# Designing a minibinder against a Microvirga DUF6894 protein

This site mixes two kinds of chemistry: aliphatic and aromatic side chains that favor burial, and many carboxylates that favor water or polar partners. A binder has to cover the first without stranding the second. The target is a DUF6894 domain-containing protein from Microvirga brassicacearum, and the binder is a helical, 80-residue miniprotein.

Target sequence: MRCYFNLVNGTEEIIDYDGIEVSGIEQARTQALKAIAELRQEDSDLAGEWKNWRLDVADSDGQVLFTISLAIDLH

Starting binder: SERRRIIAKLAELEGVSPVAVYLAVKRLIHFLRNPEDEEEREAARRALEALRDRLRRRIENGEDDEIIRRSLAEIEEELQ

Predicted complex (target, then binder):
Amino acid sequence: MRCYFNLVNGTEEIIDYDGIEVSGIEQARTQALKAIAELRQEDSDLAGEWKNWRLDVADSDGQVLFTISLAIDLH
Amino acid sequence: SERRRIIAKLAELEGVSPVAVYLAVKRLIHFLRNPEDEEEREAARRALEALRDRLRRRIENGEDDEIIRRSLAEIEEELQ
Repeated sequence: MRCYFNLVNGTEEIIDYDGIEVSGIEQARTQALKAIAELRQEDSDLAGEWKNWRLDVADSDGQVLFTISLAIDLH
Repeated sequence: SERRRIIAKLAELEGVSPVAVYLAVKRLIHFLRNPEDEEEREAARRALEALRDRLRRRIENGEDDEIIRRSLAEIEEELQ
């Protein structure tokens, strides 16, 4: 199946028009979680930068399959 | 600026998964197309050039990944 990896916050959208071929939703989620962890590990002080961002992974029909918050979980 | 710091971090990415590359490329292209000033535009372009060179090396080193190839093609189209 083809999944679209959209980066969104309250004011901006970076829309994935290309998509990635994956074997299923579980593979897409595993790959997305790994990617987010890798992108965040370089700067733990970017809490404000990732605060309102999320990754919405959608199918070819535009249905959001799952969402990953990029915000650091603070108190 | 905070946007310039993000661009610099993305320019220095090394050894990350193909999906992380994919997302980094889309963020950098977003900065290149929507810069706050000429310096940010130039920084985004240099970051994409650096990432392009790294992706070429990953492919040359035997990583035959569709996401990496697609990401490299997207950068090359943008930098033309």

All structures and binding outcomes here are computed predictions, with no experiment behind them. Each round mutates the current lead, initially the starting binder, and is compared with it.

## Helix 2 across the target's face

Round 1. What R27M does to predicted binding is weaken it greatly. Binder R27, in helix 2, forms a salt bridge with target E49 and rests against target W50. Methionine is flexible and uncharged, so it cannot keep that bridge, but the variant has no reliable docked structure and the cause stays open.

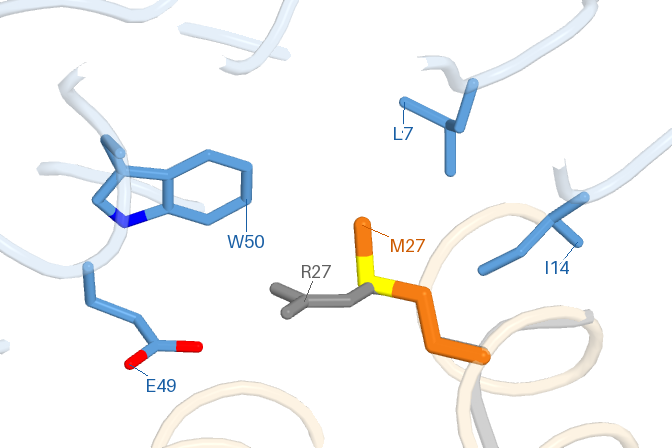
R27M overlaid on the earlier design's pose near target L7, I14, E49 and W50, with the old side chain gray, the new one orange and target residues blue. In every panel, a dashed line is a polar contact in that particular model; a bond that most other predictions lack is treated as absent in the text.

Round 2. Binding-wise, the A20D/H30K variant is predicted to be severely impaired. Binder A20 nestles against target A35, E38 and L39, while binder H30 hydrogen-bonds to target E12 and touches I14. The variant cannot be placed with confidence. Aspartate beside target E38 is plausibly repulsive, though either mutation could be responsible.

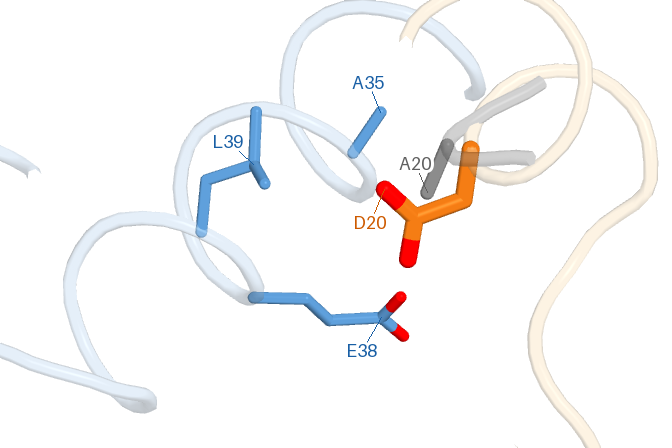
A20D with target A35, E38 and L39.

Round 3. In a word, the prediction for I6K/K26R is worse. In helix 1, binder K6 keeps isoleucine's contact with target E49 and adds W50 and a salt bridge to D43. Binder K26 bridges target D16 and D18, whereas R26 trades D18 for a hydrogen bond to the I15 backbone. Binder A20 also loses target L39, and binder Y22 its bond to target G19, which may outweigh the gains.

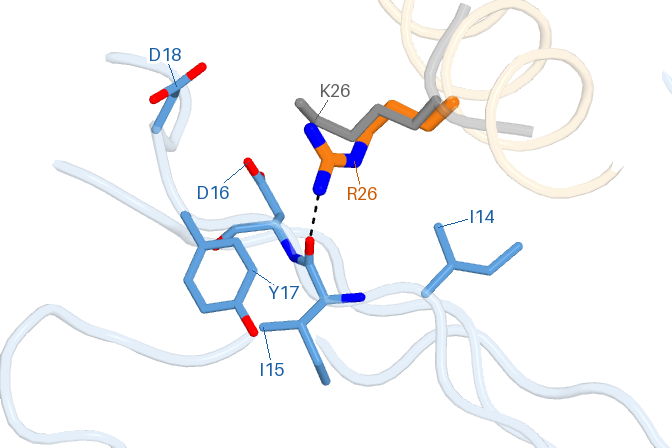
K26R with target I14, I15, D16, Y17 and D18.

Round 4. For K26H, the computed binding verdict is strongly unfavorable. No dependable pose emerges. Histidine is shorter than lysine and mostly neutral, so it probably serves the target's D16 and D18 carboxylates poorly.

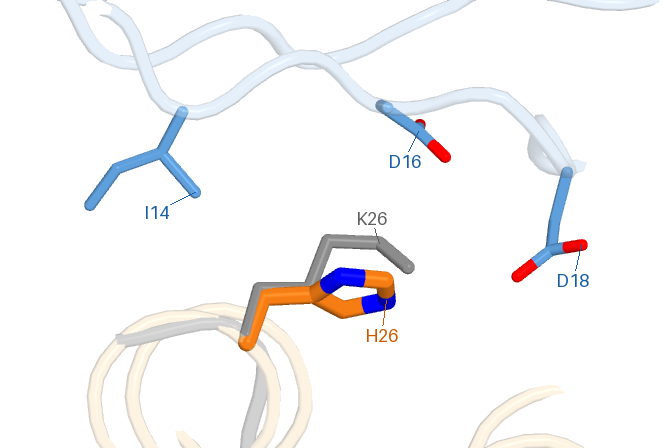
K26H overlaid on the earlier design's pose, with target I14, D16 and D18.

Round 5. Y22H renders the binder far less potent in the prediction. Binder Y22 lies against target D16 and I20 and hydrogen-bonds to D16 and the G19 backbone. The variant's placement is uncertain, but the smaller histidine ring likely cannot reach the same partners.

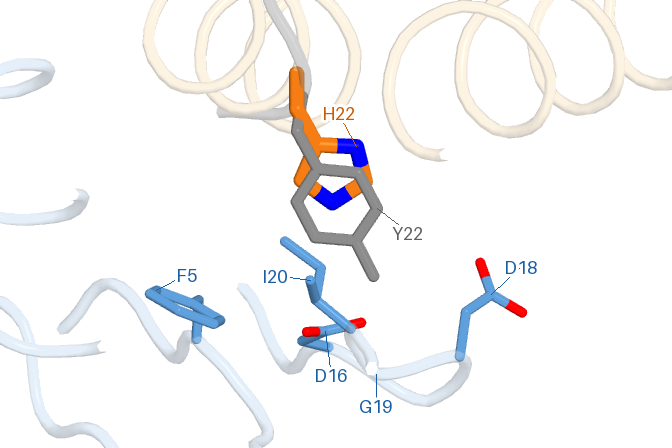
Y22H overlaid on the earlier design's pose, with target F5, D16, D18, G19 and I20.

Round 6. If the binder acquires Y22F, the complex is expected to be much less stable. Phenylalanine keeps the ring and drops only the hydroxyl, yet it too gives no trustworthy pose. This suggests that tyrosine's hydrogen bonding matters here. None of these variants displaces the starting binder.

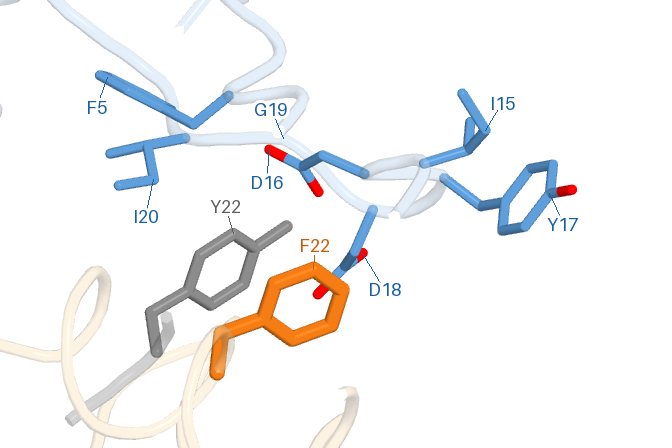
Y22F with target F5, D16, G19, I20 and their neighbors.

## Helix 1, the following loop and their neighbors

Round 7. What E2D/I29V does to predicted binding is strengthen it. Binder E2, in helix 1, presses against the like-charged target E49. The shorter D2 remains nearby without pressing on it, which may ease repulsion. Binder position 29, in helix 2, has no consistent target contact as either residue. Their contributions cannot be separated, and both carry forward in the new current lead.

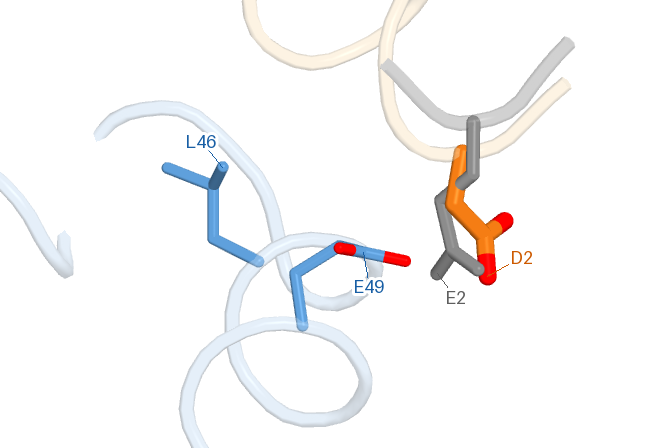
E2D with target L46 and E49.

Round 8. In modelled binding, the L13Y/Y22R variant is badly impaired. In the binder's loop, Y13 keeps leucine's contacts with target L39 and E42 and adds a hydrogen bond to E38. Binder R22 forms a salt bridge with target D16 and retains G19 and I20. However, binder V16, S17 and A20 each lose an interaction with target E38. That disruption may be the cost, and it cannot be assigned to one mutation.

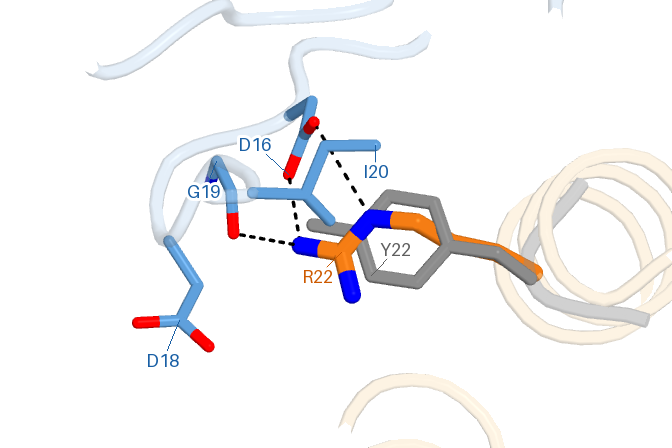
Y22R with target D16, D18, G19 and I20.

Round 9. Summed up briefly, I6R/A20F is predicted to be much worse. Binder R6 adds a salt bridge to isoleucine's contact with target E49 and hydrogen-bonds to the G48 backbone. Binder F20 touches target A35, E38 and L39, as alanine does. Meanwhile, binder L13 and L23 lose target L39, and binder V16 loses target E38. The bulky ring may wedge the surfaces apart, although it is not tested alone.

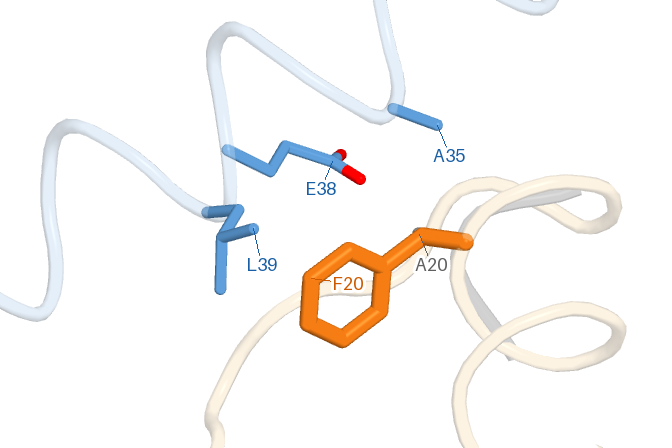
A20F with target A35, E38 and L39.

Round 10. Looking at K9E/L13D, the predicted verdict is unfavorable. In the current lead, binder K9 only grazes target E42 and D43, and E9 merely brushes S44. Binder D13 gives up leucine's packing on target L39 and E42 for a faint contact with Q41. Binder V16 swaps packing on target E38 for a backbone hydrogen bond, and binder K26 loses its bridge to target D16. Added negative charge probably suits this acidic stretch poorly.

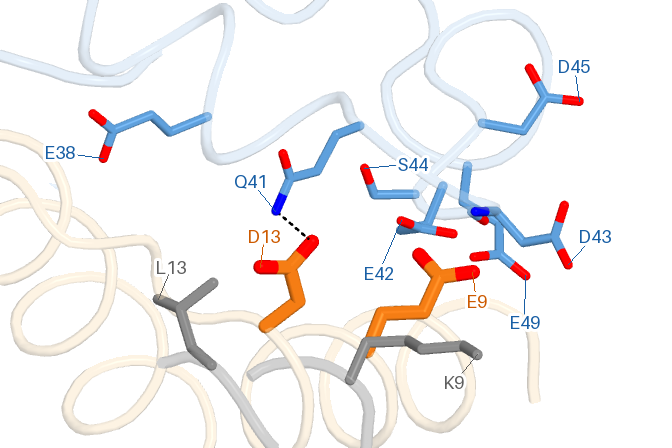
K9E/L13D with target E38, Q41, E42, D43, S44, D45 and E49.

Round 11. K9N/E74Q leaves the binder's predicted potency about where it is. Binder N9 replaces lysine's glancing contacts with a hydrogen bond to target D43. In helix 4, binder Q74 removes a negative charge near target D18 and hardly contacts it. Both changes look sensible, but together they bring no clear gain and are not kept.

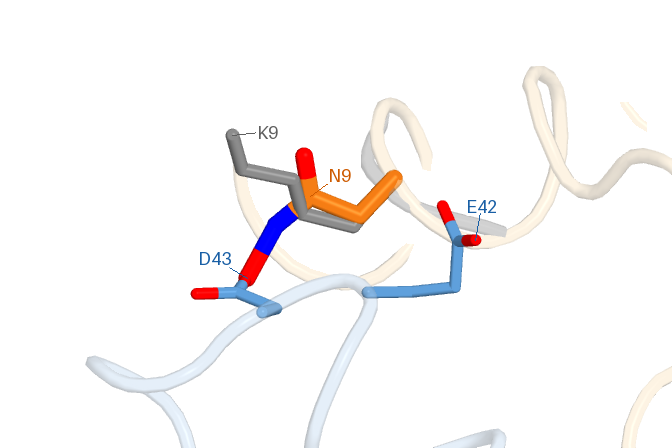
K9N with target E42 and D43.

Round 12. With S17P, the modelled complex is less stable. Binder S17, in the loop before helix 2, touches target K34 and hydrogen-bonds to E38 through both backbone and side chain. Proline touches both residues but has neither an amide hydrogen nor a hydroxyl to donate, which likely explains the decline. Binder L13 also loses target L39 and binder A20 loses target E38, while binder K9 picks up target L46.

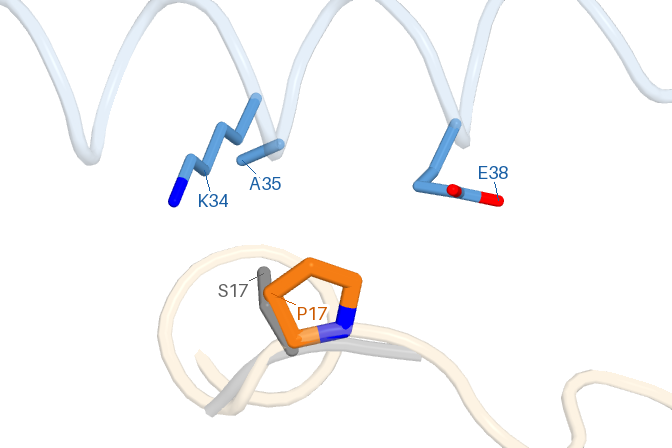
S17P with target K34, A35 and E38.

## Around target D45, E49 and W50

Round 13. The predicted effect of R27F is to weaken binding sharply. In the current lead, binder R27 rests on target W50 without the earlier bridge to E49. Phenylalanine yields no convincing pose, so contacts offer no explanation, though a broad, rigid ring may fit badly here.

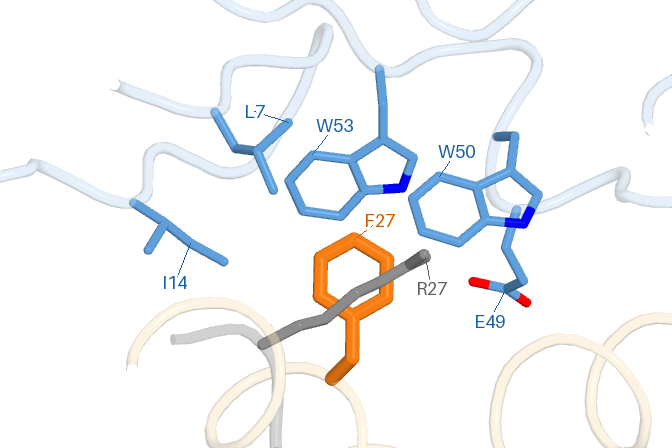
R27F with target L7, I14, E49, W50 and W53.

Round 14. Binding-wise, the R5K variant is predicted to be essentially unchanged. Binder R5, in helix 1, lies against target D45 and forms a salt bridge with it, whereas K5 leans on target L46. That particular bridge appears dispensable. The current lead keeps arginine.

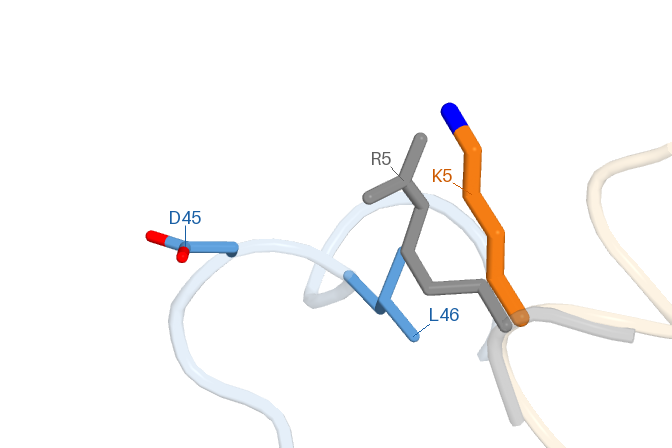
R5K with target D45 and L46.

Round 15. In a word, the prediction for R27I is better. Binder I27 keeps arginine's contact with target W50 and adds L7 and I14. Binder I6 also gains target W50, and binder K9 gains a backbone hydrogen bond with target Q41. Binder L13 loses target L39, and binder K26 its bridge to target D16. Since methionine and phenylalanine fare poorly, the benefit probably comes from isoleucine's compact, branched shape as well as its hydrophobicity. R27I joins the current lead.

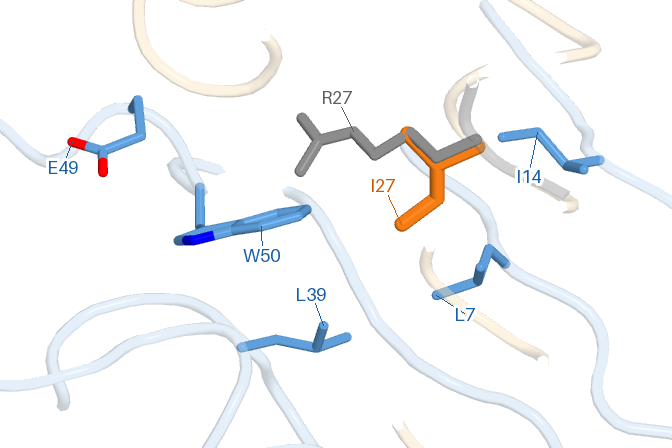
R27I with target L7, I14, L39, E49 and W50.

Round 16. For R5D/A24K, the computed verdict is unfavorable. Binder D5 loses arginine's bridge to target D45 and contact with E49, and touches L46 instead. In helix 2, binder K24 presses on target L39, which alanine scarcely reaches. Binder K9 loses its bond with target Q41, binder V16 loses target E38, and binder D2 sits close to target E49. Because R5K tolerates losing the bridge, charge reversal or lysine crowding a nonpolar spot is the likelier cause.

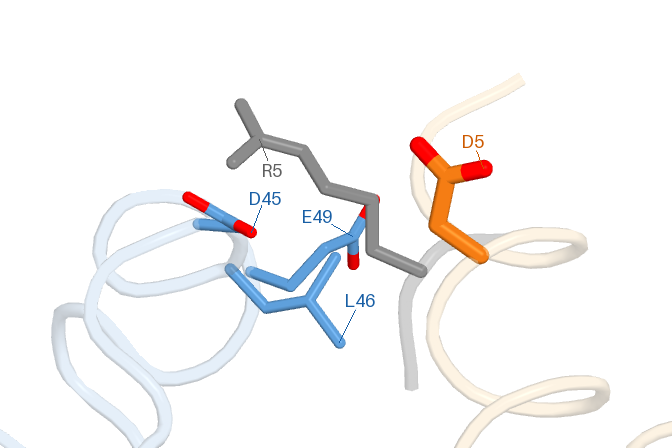
R5D with target D45, L46 and E49.

## What the target wants from a binder

The best design overall carries E2D/R27I/I29V. It is predicted to bind far better than the starting binder, with a confidently modelled interface.

Final binder: SDRRRIIAKLAELEGVSPVAVYLAVKILVHFLRNPEDEEEREAARRALEALRDRLRRRIENGEDDEIIRRSLAEIEEELQ

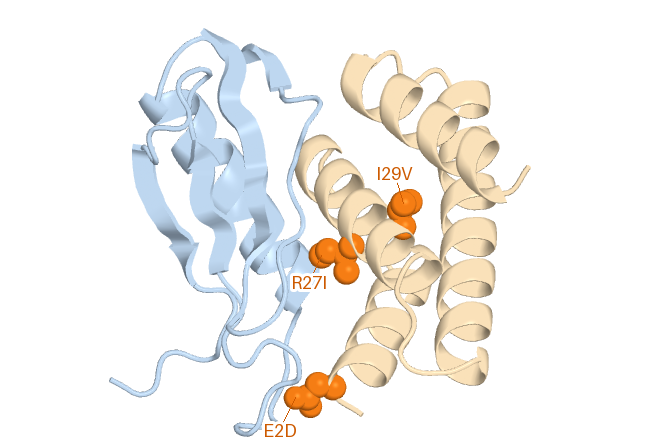
The final complex, with the target pale blue, the binder pale orange and side chains that differ from the start as orange spheres.

The predictions favor a closely fitted nonpolar center on helix 2. Binder I27 covers target L7, I14 and W50, and binder A20 stays small against target A35 and E38. Binder V19 and L23, neither of them varied, cover target F5, Q31 and A35, and L7, L39 and L55, respectively.

Around that center, they favor well-placed polar groups: binder Y22 for target D16 and the G19 backbone, binder S17 for target E38, and binder K26 for target D18. Binder H30 bonds to target E12, though it is never changed alone. Helix 1 looks more forgiving, accepting arginine or lysine at position 5.

The predictions argue against methionine or phenylalanine at binder position 27, replacing Y22, histidine at 26 and proline at 17. Evidence from paired mutations also cautions against bulk or negative charge at 20 and new carboxylates at 5, 9 or 13. Even on this acidic target, an extra salt bridge does not ensure better predicted binding when neighboring contacts are lost.